The target is the HicB-like antitoxin of toxin-antitoxin system domain-containing protein.

Target sequence: MERTFNIIIEKGESGYYISEVIGLPGCHTQATTIDELINRTKEAILLYLEVNQEALYPTTQFLELQQIKVTA

Starting antibody Fv, numbered sequentially along each chain: VH: EVQLVESGGGLVQPGGSLRLSCAASGFTLRSYRIHWVRQAPGKGLEWVAYINARIDDIYYADSVKGRFTISADTSKNTAYLQMNSLRAEDTAVYYCARTLPTFTGGGLYYHGLAYWGQGTLVTVSS VL: DIQMTQSPSSLSASVGDRVTITCRASQSIIYELAWYQQKPGKAPKLLIYSASTLQSGVPSRFSGSRSGTDFTLTISSLQPEDFATYYCQQNANSPYTFGQGTKVEIK

The predicted pose of the binder on its target:
Amino acid sequence: MERTFNIIIEKGESGYYISEVIGLPGCHTQATTIDELINRTKEAILLYLEVNQEALYPTTQFLELQQIKVTA
Amino acid sequence: EVQLVESGGGLVQPGGSLRLSCAASGFTLRSYRIHWVRQAPGKGLEWVAYINARIDDIYYADSVKGRFTISADTSKNTAYLQMNSLRAEDTAVYYCARTLPTFTGGGLYYHGLAYWGQGTLVTVSS
Amino acid sequence: DIQMTQSPSSLSASVGDRVTITCRASQSIIYELAWYQQKPGKAPKLLIYSASTLQSGVPSRFSGSRSGTDFTLTISSLQPEDFATYYCQQNANSPYTFGQGTKVEIK
Repeated sequence: MERTFNIIIEKGESGYYISEVIGLPGCHTQATTIDELINRTKEAILLYLEVNQEALYPTTQFLELQQIKVTA
Repeated sequence: EVQLVESGGGLVQPGGSLRLSCAASGFTLRSYRIHWVRQAPGKGLEWVAYINARIDDIYYADSVKGRFTISADTSKNTAYLQMNSLRAEDTAVYYCARTLPTFTGGGLYYHGLAYWGQGTLVTVSS
Repeated sequence: DIQMTQSPSSLSASVGDRVTITCRASQSIIYELAWYQQKPGKAPKLLIYSASTLQSGVPSRFSGSRSGTDFTLTISSLQPEDFATYYCQQNANSPYTFGQGTKVEIK
């Protein structure tokens, strides 16, 4: 059974690419290349689901990601 | 309690084939990257290949691409290295090894190869 | 491919000496570097991962550091059981290459 996950990829100050998995609170990893990051993110998702099997059954539907600006 | 045991090494002529096995115990092989690393007599370590059986993620060193095939049988908790078209320079002790991932609070980090088998010797000689 | 250039290829030292082994990556690997110890007839043993983090059970006389693409393994006070060959390995990208090794001999 195949399931799609949405991820956010950012580049940190150290130079790492960092991923965060939408809908799986705290599921993240890092790597030096995007290709390796994708592979590590798949592995992180699988480990996360082994510990948190209820997360296999999403309670929300992804619609969009927006960037919004706020003056602090 | 994590153990890896290699088997299947032996003497083989150039151009021949051998299949190595890496039997895992104390963990579910499907959930981890399993690596093969070899060491020719008196020489250093050479990375050969890895497999992650859950996501079918497989990579080979250029020195073995097209000749070696890594696979896994998750029902037997065993990884395999099928070695074809063997050459004298493939003579080595072959180790299988598992990564040390840390998975805390949902964050996955890799920490190198923490678990190694004792190796199996492959000798390619006429 | 990322090449790992390790030096020296061998060294001799006395018990109690401070020993330093270096490893240079051919491109940035940030902190994706491990150090291994291997004794004759044995499988390698992981000493340090992420450039500077000691693996569980490894004596505190071992330490690792990074300066750019240069990585250093230091043994602060060499012990008789530290006679071995040491390898660095990058785990940033496949192929996950090793340095060529440093043989440490104890007088």

All structures and binding effects here, however plausible, are computed rather than measured.

The first mutant changes light-chain isoleucine 30 to glycine, removing a CDR-L1 side chain that rests on target Gly15, Tyr16 and Thr32. The way I see it, this is a predicted loss for binding, so the starting design remains the baseline. The model finds no reliable placement for the mutant. Lost packing may contribute, but there are no contacts to check.

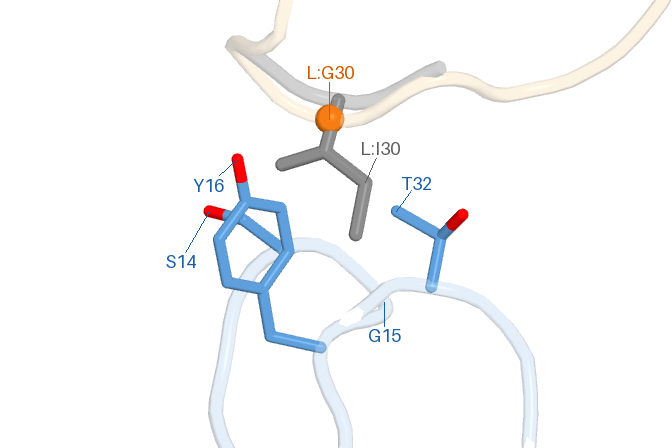
Light-chain isoleucine 30 (old, gray) to glycine (new, orange), with target Ser14, Gly15, Tyr16 and Thr32 (blue). The close-ups each come from a single predicted structure, whose polar contacts are dashed; only those that persist from model to model count as bonds in the text.

Next is heavy-chain aspartate 57 to tyrosine, in CDR-H2. The aspartate hydrogen-bonds to target Asn39 but sits near the like-charged Glu43. With this mutation, the binder ends up binding about as well as before in the model, and the baseline stands. The tyrosine only grazes Asn39, so relief from repulsion may offset the lost bond.

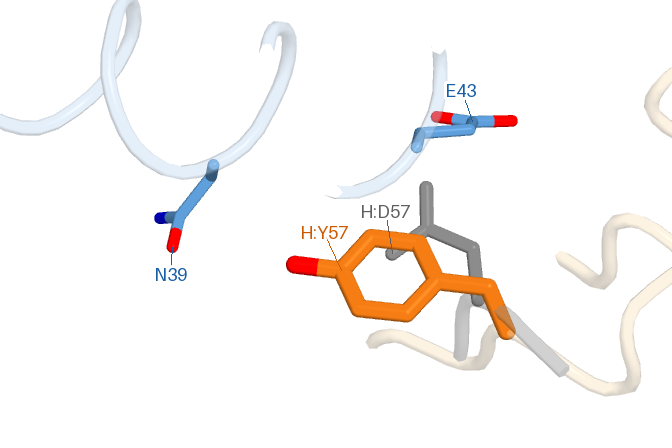
Heavy-chain aspartate 57 to tyrosine near target Asn39 and Glu43, with the old binder overlaid on the new pose.

Heavy-chain proline 101 to tyrosine alters a CDR-H3 residue with no consistent target contact. For this binder, the mutation helps predicted binding, and it joins the baseline. The ring lies against target Leu47, probably burying enough hydrophobic surface to outweigh heavy-chain Phe103 losing touch with target Ala44.

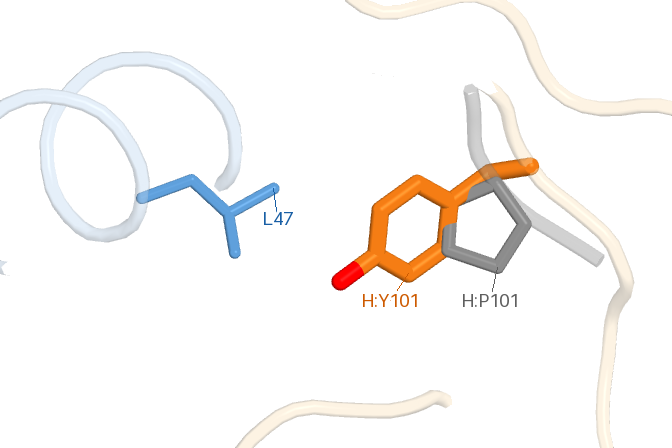
Heavy-chain proline 101 to tyrosine, with target Leu47.

Further along that loop, heavy-chain glycine 106 to serine replaces a residue whose backbone hydrogen-bonds to that of target His28. The prediction is that this renders the binder less potent than the baseline, so glycine stays. The serine leans on target Gly26, but the backbone bond disappears. Heavy-chain Tyr109 also loses its bond to His28, and heavy-chain Leu108 its packing against target Glu43. I suspect a side chain here shifts the loop.

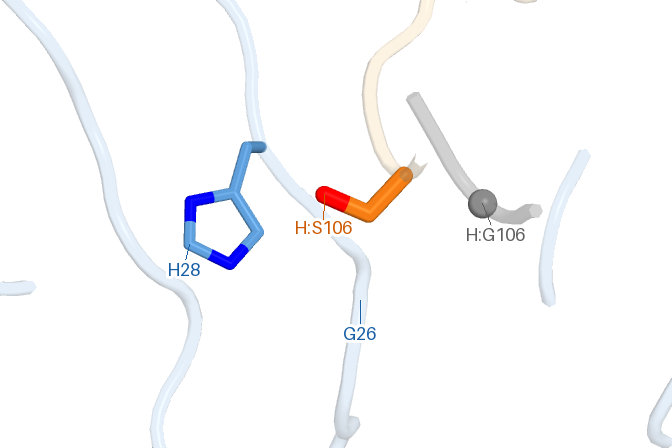
Heavy-chain glycine 106 to serine near target Gly26 and His28, with the old binder overlaid on the new pose.

Next door comes heavy-chain glycine 107 to threonine, where the glycine just brushes target Gly26 and His28. I read this as a loss for modelled binding, and it is dropped. The threonine presses against His28 while heavy-chain Tyr109 loses its hydrogen bond there, apparently a poor trade.

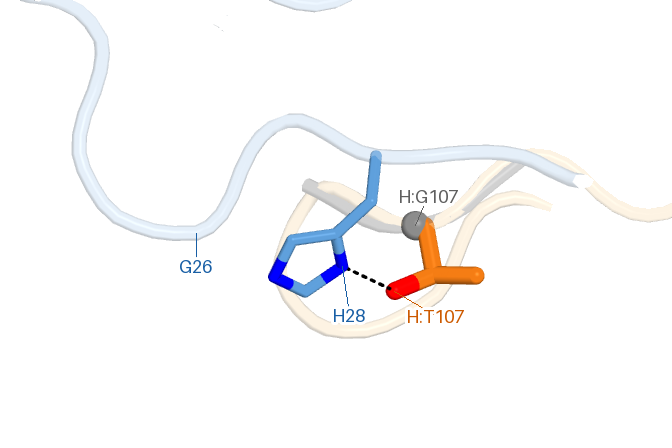
Heavy-chain glycine 107 to threonine, with target Gly26 and His28.

A double mutant combines heavy-chain tyrosine 101 to methionine with light-chain tyrosine 31 to leucine. The first tyrosine covers target Leu47, and the second makes a backbone hydrogen bond to target Tyr16. As for this pair, predicted binding ends up about where it was, and neither is kept. Both contacts survive, although heavy-chain Ser31 loses its bond to target Glu50. Methionine presumably offers a comparable hydrophobic surface, and a backbone bond need not depend on the ring.

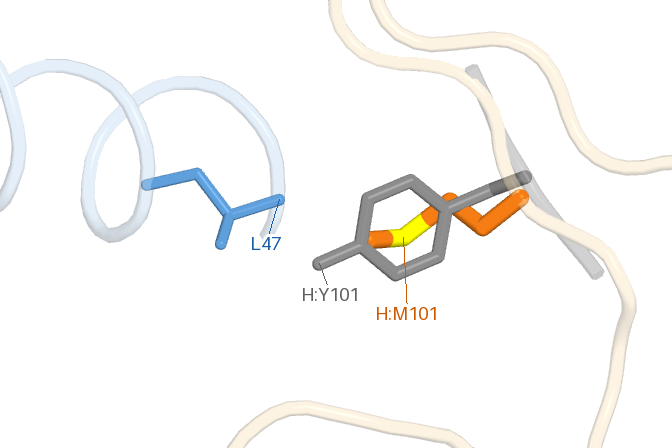
Heavy-chain tyrosine 101 to methionine, with target Leu47.

Heavy-chain glycine 106 to leucine revisits the backbone link to target His28. For this binder, the mutation hinders computed binding and is discarded. The leucine skims target Gly26 and His28 without making the bond, and heavy-chain Phe103 comes away from target Leu47 and Tyr48. With both a small polar and a larger nonpolar replacement costly, the loop probably relies on glycine's compactness or backbone freedom.

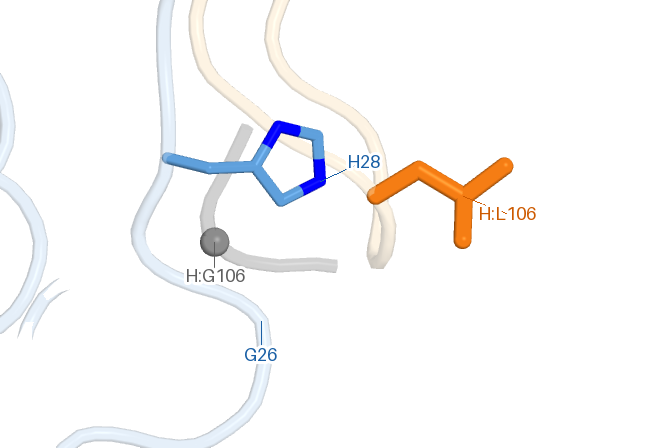
Heavy-chain glycine 106 to leucine near target Gly26 and His28, with the old binder overlaid on the new pose.

In CDR-H1, heavy-chain serine 31 to arginine replaces a hydrogen-bond partner of target Glu50. This is predicted to render the binder more potent than the baseline, and it is carried forward. The arginine forms a salt bridge with the same glutamate, so charge complementarity is the likely reason.

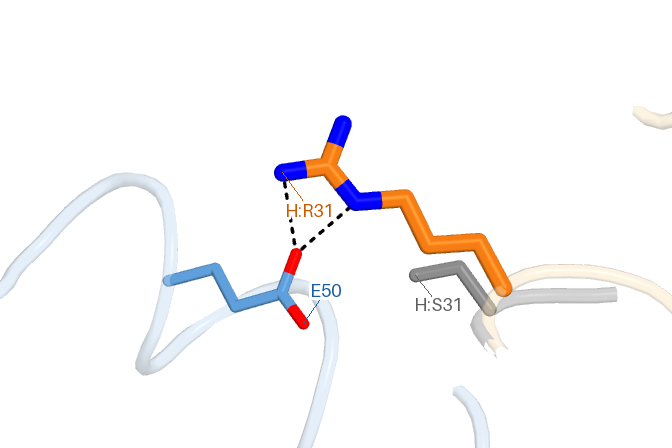
Heavy-chain serine 31 to arginine, with target Glu50.

Two heavy-chain mutations now come together, phenylalanine 103 to tyrosine and leucine 108 to threonine. The phenylalanine sits on target Leu47 and Tyr48. The leucine contacts target Glu43, Ala44 and Leu47, while its backbone bonds to His28 and Thr29. The way I see it, the pair is a large predicted loss for binding, and both are rejected. The tyrosine finds no stable contact, and the threonine keeps the backbone bonds but packs only against Ala44. Heavy-chain Gly106 loses its bond to target His28 and heavy-chain Ile55 its packing on Glu43, though heavy-chain Tyr110 gains bonds to the target backbone at Arg40 and Ala44. Poorer coverage of the helix's hydrophobic patch seems responsible, but I cannot divide the blame.

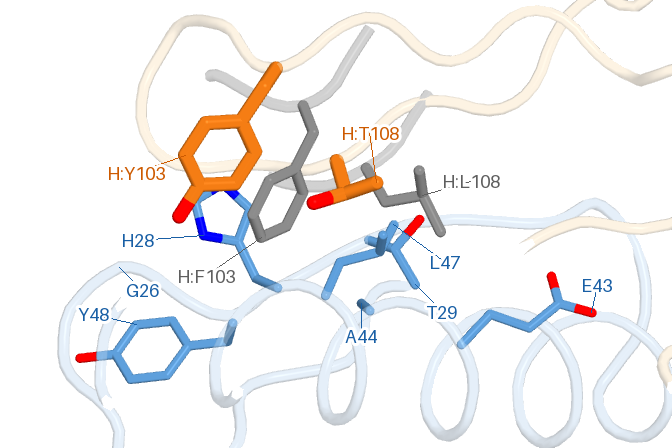
Heavy-chain phenylalanine 103 to tyrosine and leucine 108 to threonine, with target residues including His28, Ala44, Leu47 and Tyr48.

Another heavy-chain pair is tyrosine 101 to threonine and glycine 107 to arginine. The tyrosine rests on target Leu47, and the glycine lightly touches Gly26 and His28. With these mutations, the binder ends up binding far worse in the prediction, and the baseline holds. No trustworthy bound structure emerges, so contacts cannot explain the result.

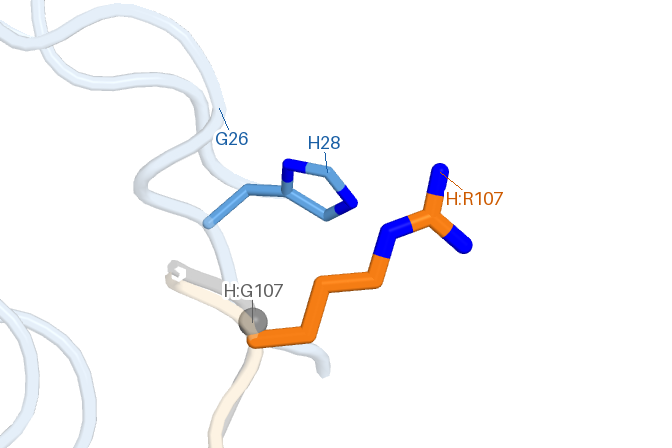
Heavy-chain glycine 107 to arginine, with target Gly26 and His28.

Back in CDR-H2, heavy-chain arginine 54 to glutamine accompanies heavy-chain aspartate 57 to tyrosine. The arginine lies against target Leu46 and Glu50, salt-bridging the latter, while the aspartate bonds to Asn39 near Glu43. For this binder, the combination helps predicted binding, and both enter the baseline. The glutamine retains the Leu46 contact, and the tyrosine settles against Asn39. Perhaps the bridge is dispensable now that heavy-chain Arg31 pairs with Glu50. The tyrosine alone was neutral, but on an earlier baseline, so neither mutation earns sole credit.

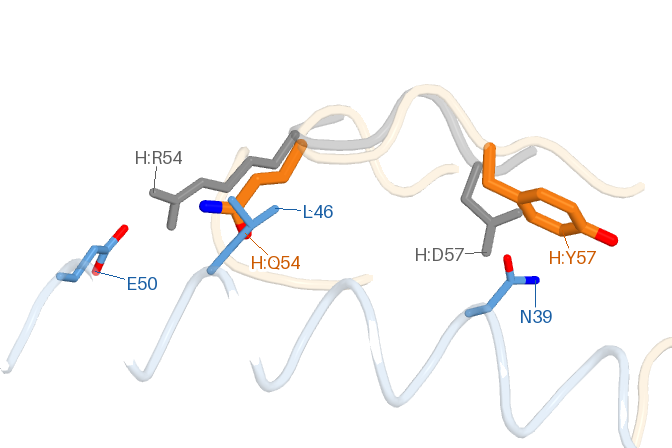
Heavy-chain arginine 54 to glutamine and aspartate 57 to tyrosine, with target Asn39, Leu46 and Glu50.

Light-chain isoleucine 30 to glycine then returns, with the isoleucine now touching target Ser14, Gly15, Tyr16 and Thr32. The model suggests this leaves the binder about as potent as the baseline, and isoleucine stays. The glycine makes only glancing contacts, and target Thr32 exchanges packing from light-chain Ala92 for a hydrogen bond from light-chain Asn93. That bond, or the accumulated heavy-chain mutations, may cushion a change that was costly before.

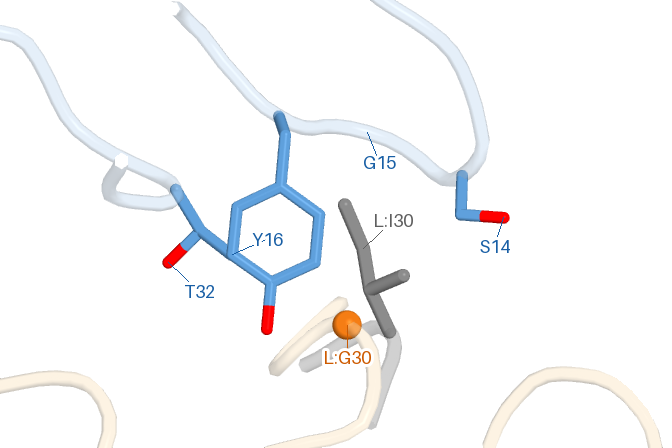
Light-chain isoleucine 30 to glycine, with target Ser14, Gly15, Tyr16 and Thr32.

Heavy-chain glycine 107 to arginine now appears alone, at the position skirting target Gly26 and His28. To my eye it is a computed loss for binding, and it is set aside. Like threonine, arginine packs against His28 while heavy-chain Tyr109 loses its bond there, suggesting that added bulk disturbs this arrangement.

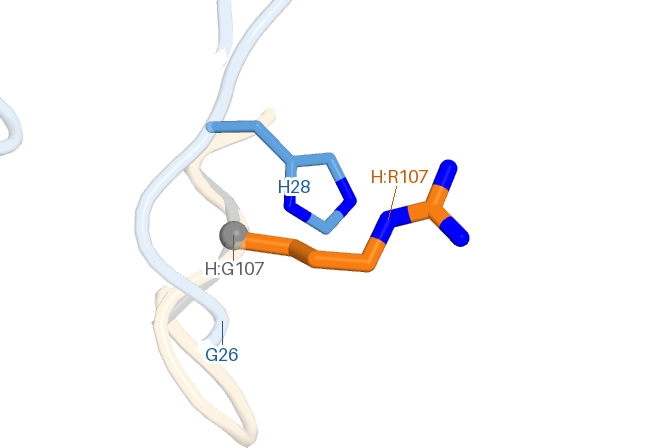
Heavy-chain glycine 107 to arginine, with target Gly26 and His28.

Near the base of CDR-H3, heavy-chain threonine 99 to glutamine changes a residue with no persistent target contact. As for this mutation, the binder ends up binding better in the model, and the baseline takes it up. The glutamine makes no lasting contact either, so the interface offers no explanation. An effect on loop shape is only a guess.

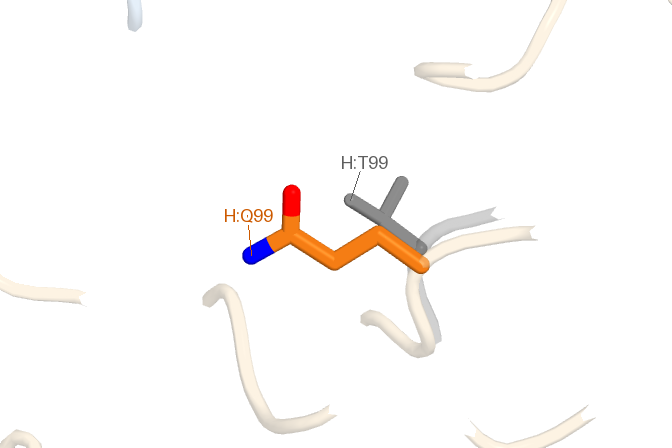
Heavy-chain threonine 99 to glutamine, with no target residue close enough to draw.

In CDR-L3, light-chain asparagine 93 to tyrosine enlarges a residue that just reaches target Thr33 and Glu36. For this binder, the mutation hinders predicted binding and is not retained. The ring lies on target Thr32 and Thr33, light-chain Ala92 gains a backbone bond to Thr32, and heavy-chain Leu108 meets target Arg40. However, heavy-chain Tyr57 and Tyr59 lose their hydrogen bonds to target Lys42 and Asn39, respectively, which may outweigh those additions.

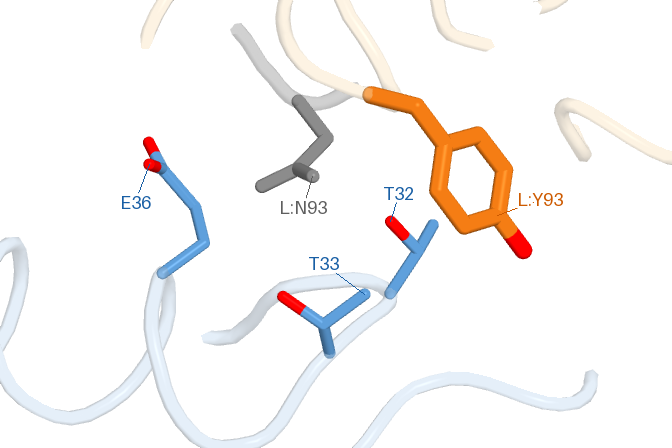
Light-chain asparagine 93 to tyrosine, with target Thr32, Thr33 and Glu36.

Heavy-chain isoleucine 55 to tyrosine replaces a CDR-H2 residue in faint contact with target Glu43 and Leu46. It is expected to leave the binder about as potent as the baseline, which stays unchanged. The tyrosine hydrogen-bonds to the backbone and side chain of target Asn39 and lies along Lys42, Glu43 and Leu46. Heavy-chain Tyr57 and Tyr59 again lose their bonds, so gains and losses plausibly cancel.

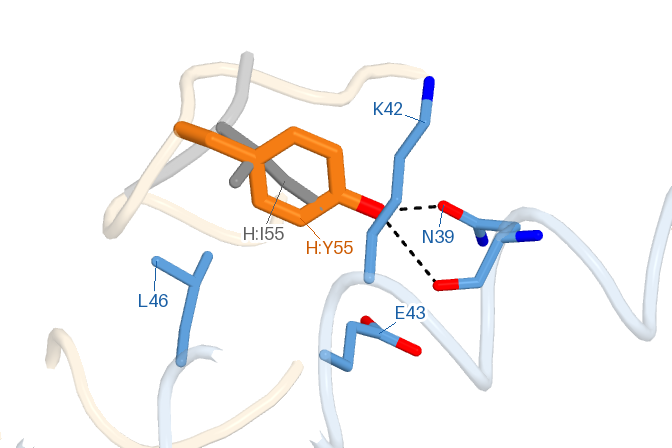
Heavy-chain isoleucine 55 to tyrosine, with target Asn39, Lys42, Glu43 and Leu46.

The best design therefore carries five heavy-chain mutations: serine 31 to arginine, arginine 54 to glutamine, aspartate 57 to tyrosine, threonine 99 to glutamine and proline 101 to tyrosine. Its interface is modelled with confidence, and its predicted binding is far better than at the start.

Final sequence: VH: EVQLVESGGGLVQPGGSLRLSCAASGFTLRRYRIHWVRQAPGKGLEWVAYINAQIDYIYYADSVKGRFTISADTSKNTAYLQMNSLRAEDTAVYYCARQLYTFTGGGLYYHGLAYWGQGTLVTVSS VL: DIQMTQSPSSLSASVGDRVTITCRASQSIIYELAWYQQKPGKAPKLLIYSASTLQSGVPSRFSGSRSGTDFTLTISSLQPEDFATYYCQQNANSPYTFGQGTKVEIK

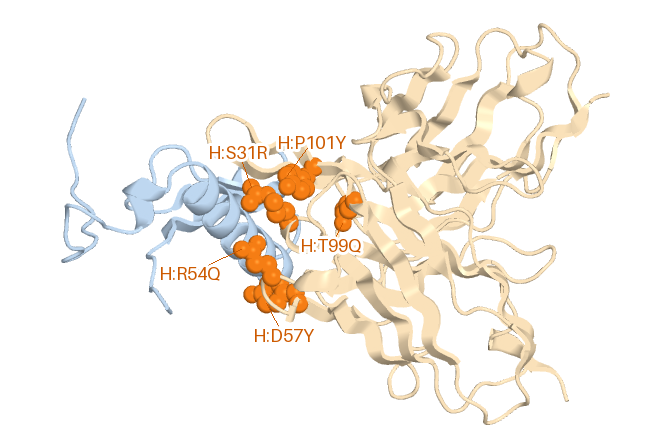
The final complex, with the target pale blue, the binder pale orange and the mutated side chains as orange spheres.

For this target, the predictions favor large hydrophobic side chains at heavy-chain 101, 103 and 108, covering the helix around target Leu47. They also favor complementary charges: heavy-chain Arg31 against target Glu50, with heavy-chain Arg33 against Glu36 and Glu43 and light-chain Glu32 against Arg40, though those last two were never varied. Heavy-chain Asn52, Gln54, Tyr57, Tyr59 and Tyr110 supply hydrogen bonds along the helix, and heavy-chain Gln99 is preferred for unclear reasons. Light-chain Ile30 covers the patch around target Tyr16, with an importance that depends on context.

Beside target His28, the models favor glycine at heavy-chain 106 and 107, preserving the hydrogen bonds from heavy-chain Gly106, Leu108 and Tyr109. They argue against adding bulk at those glycines, making the hydrophobic cluster smaller and more polar, or buying new contacts at the price of existing hydrogen bonds.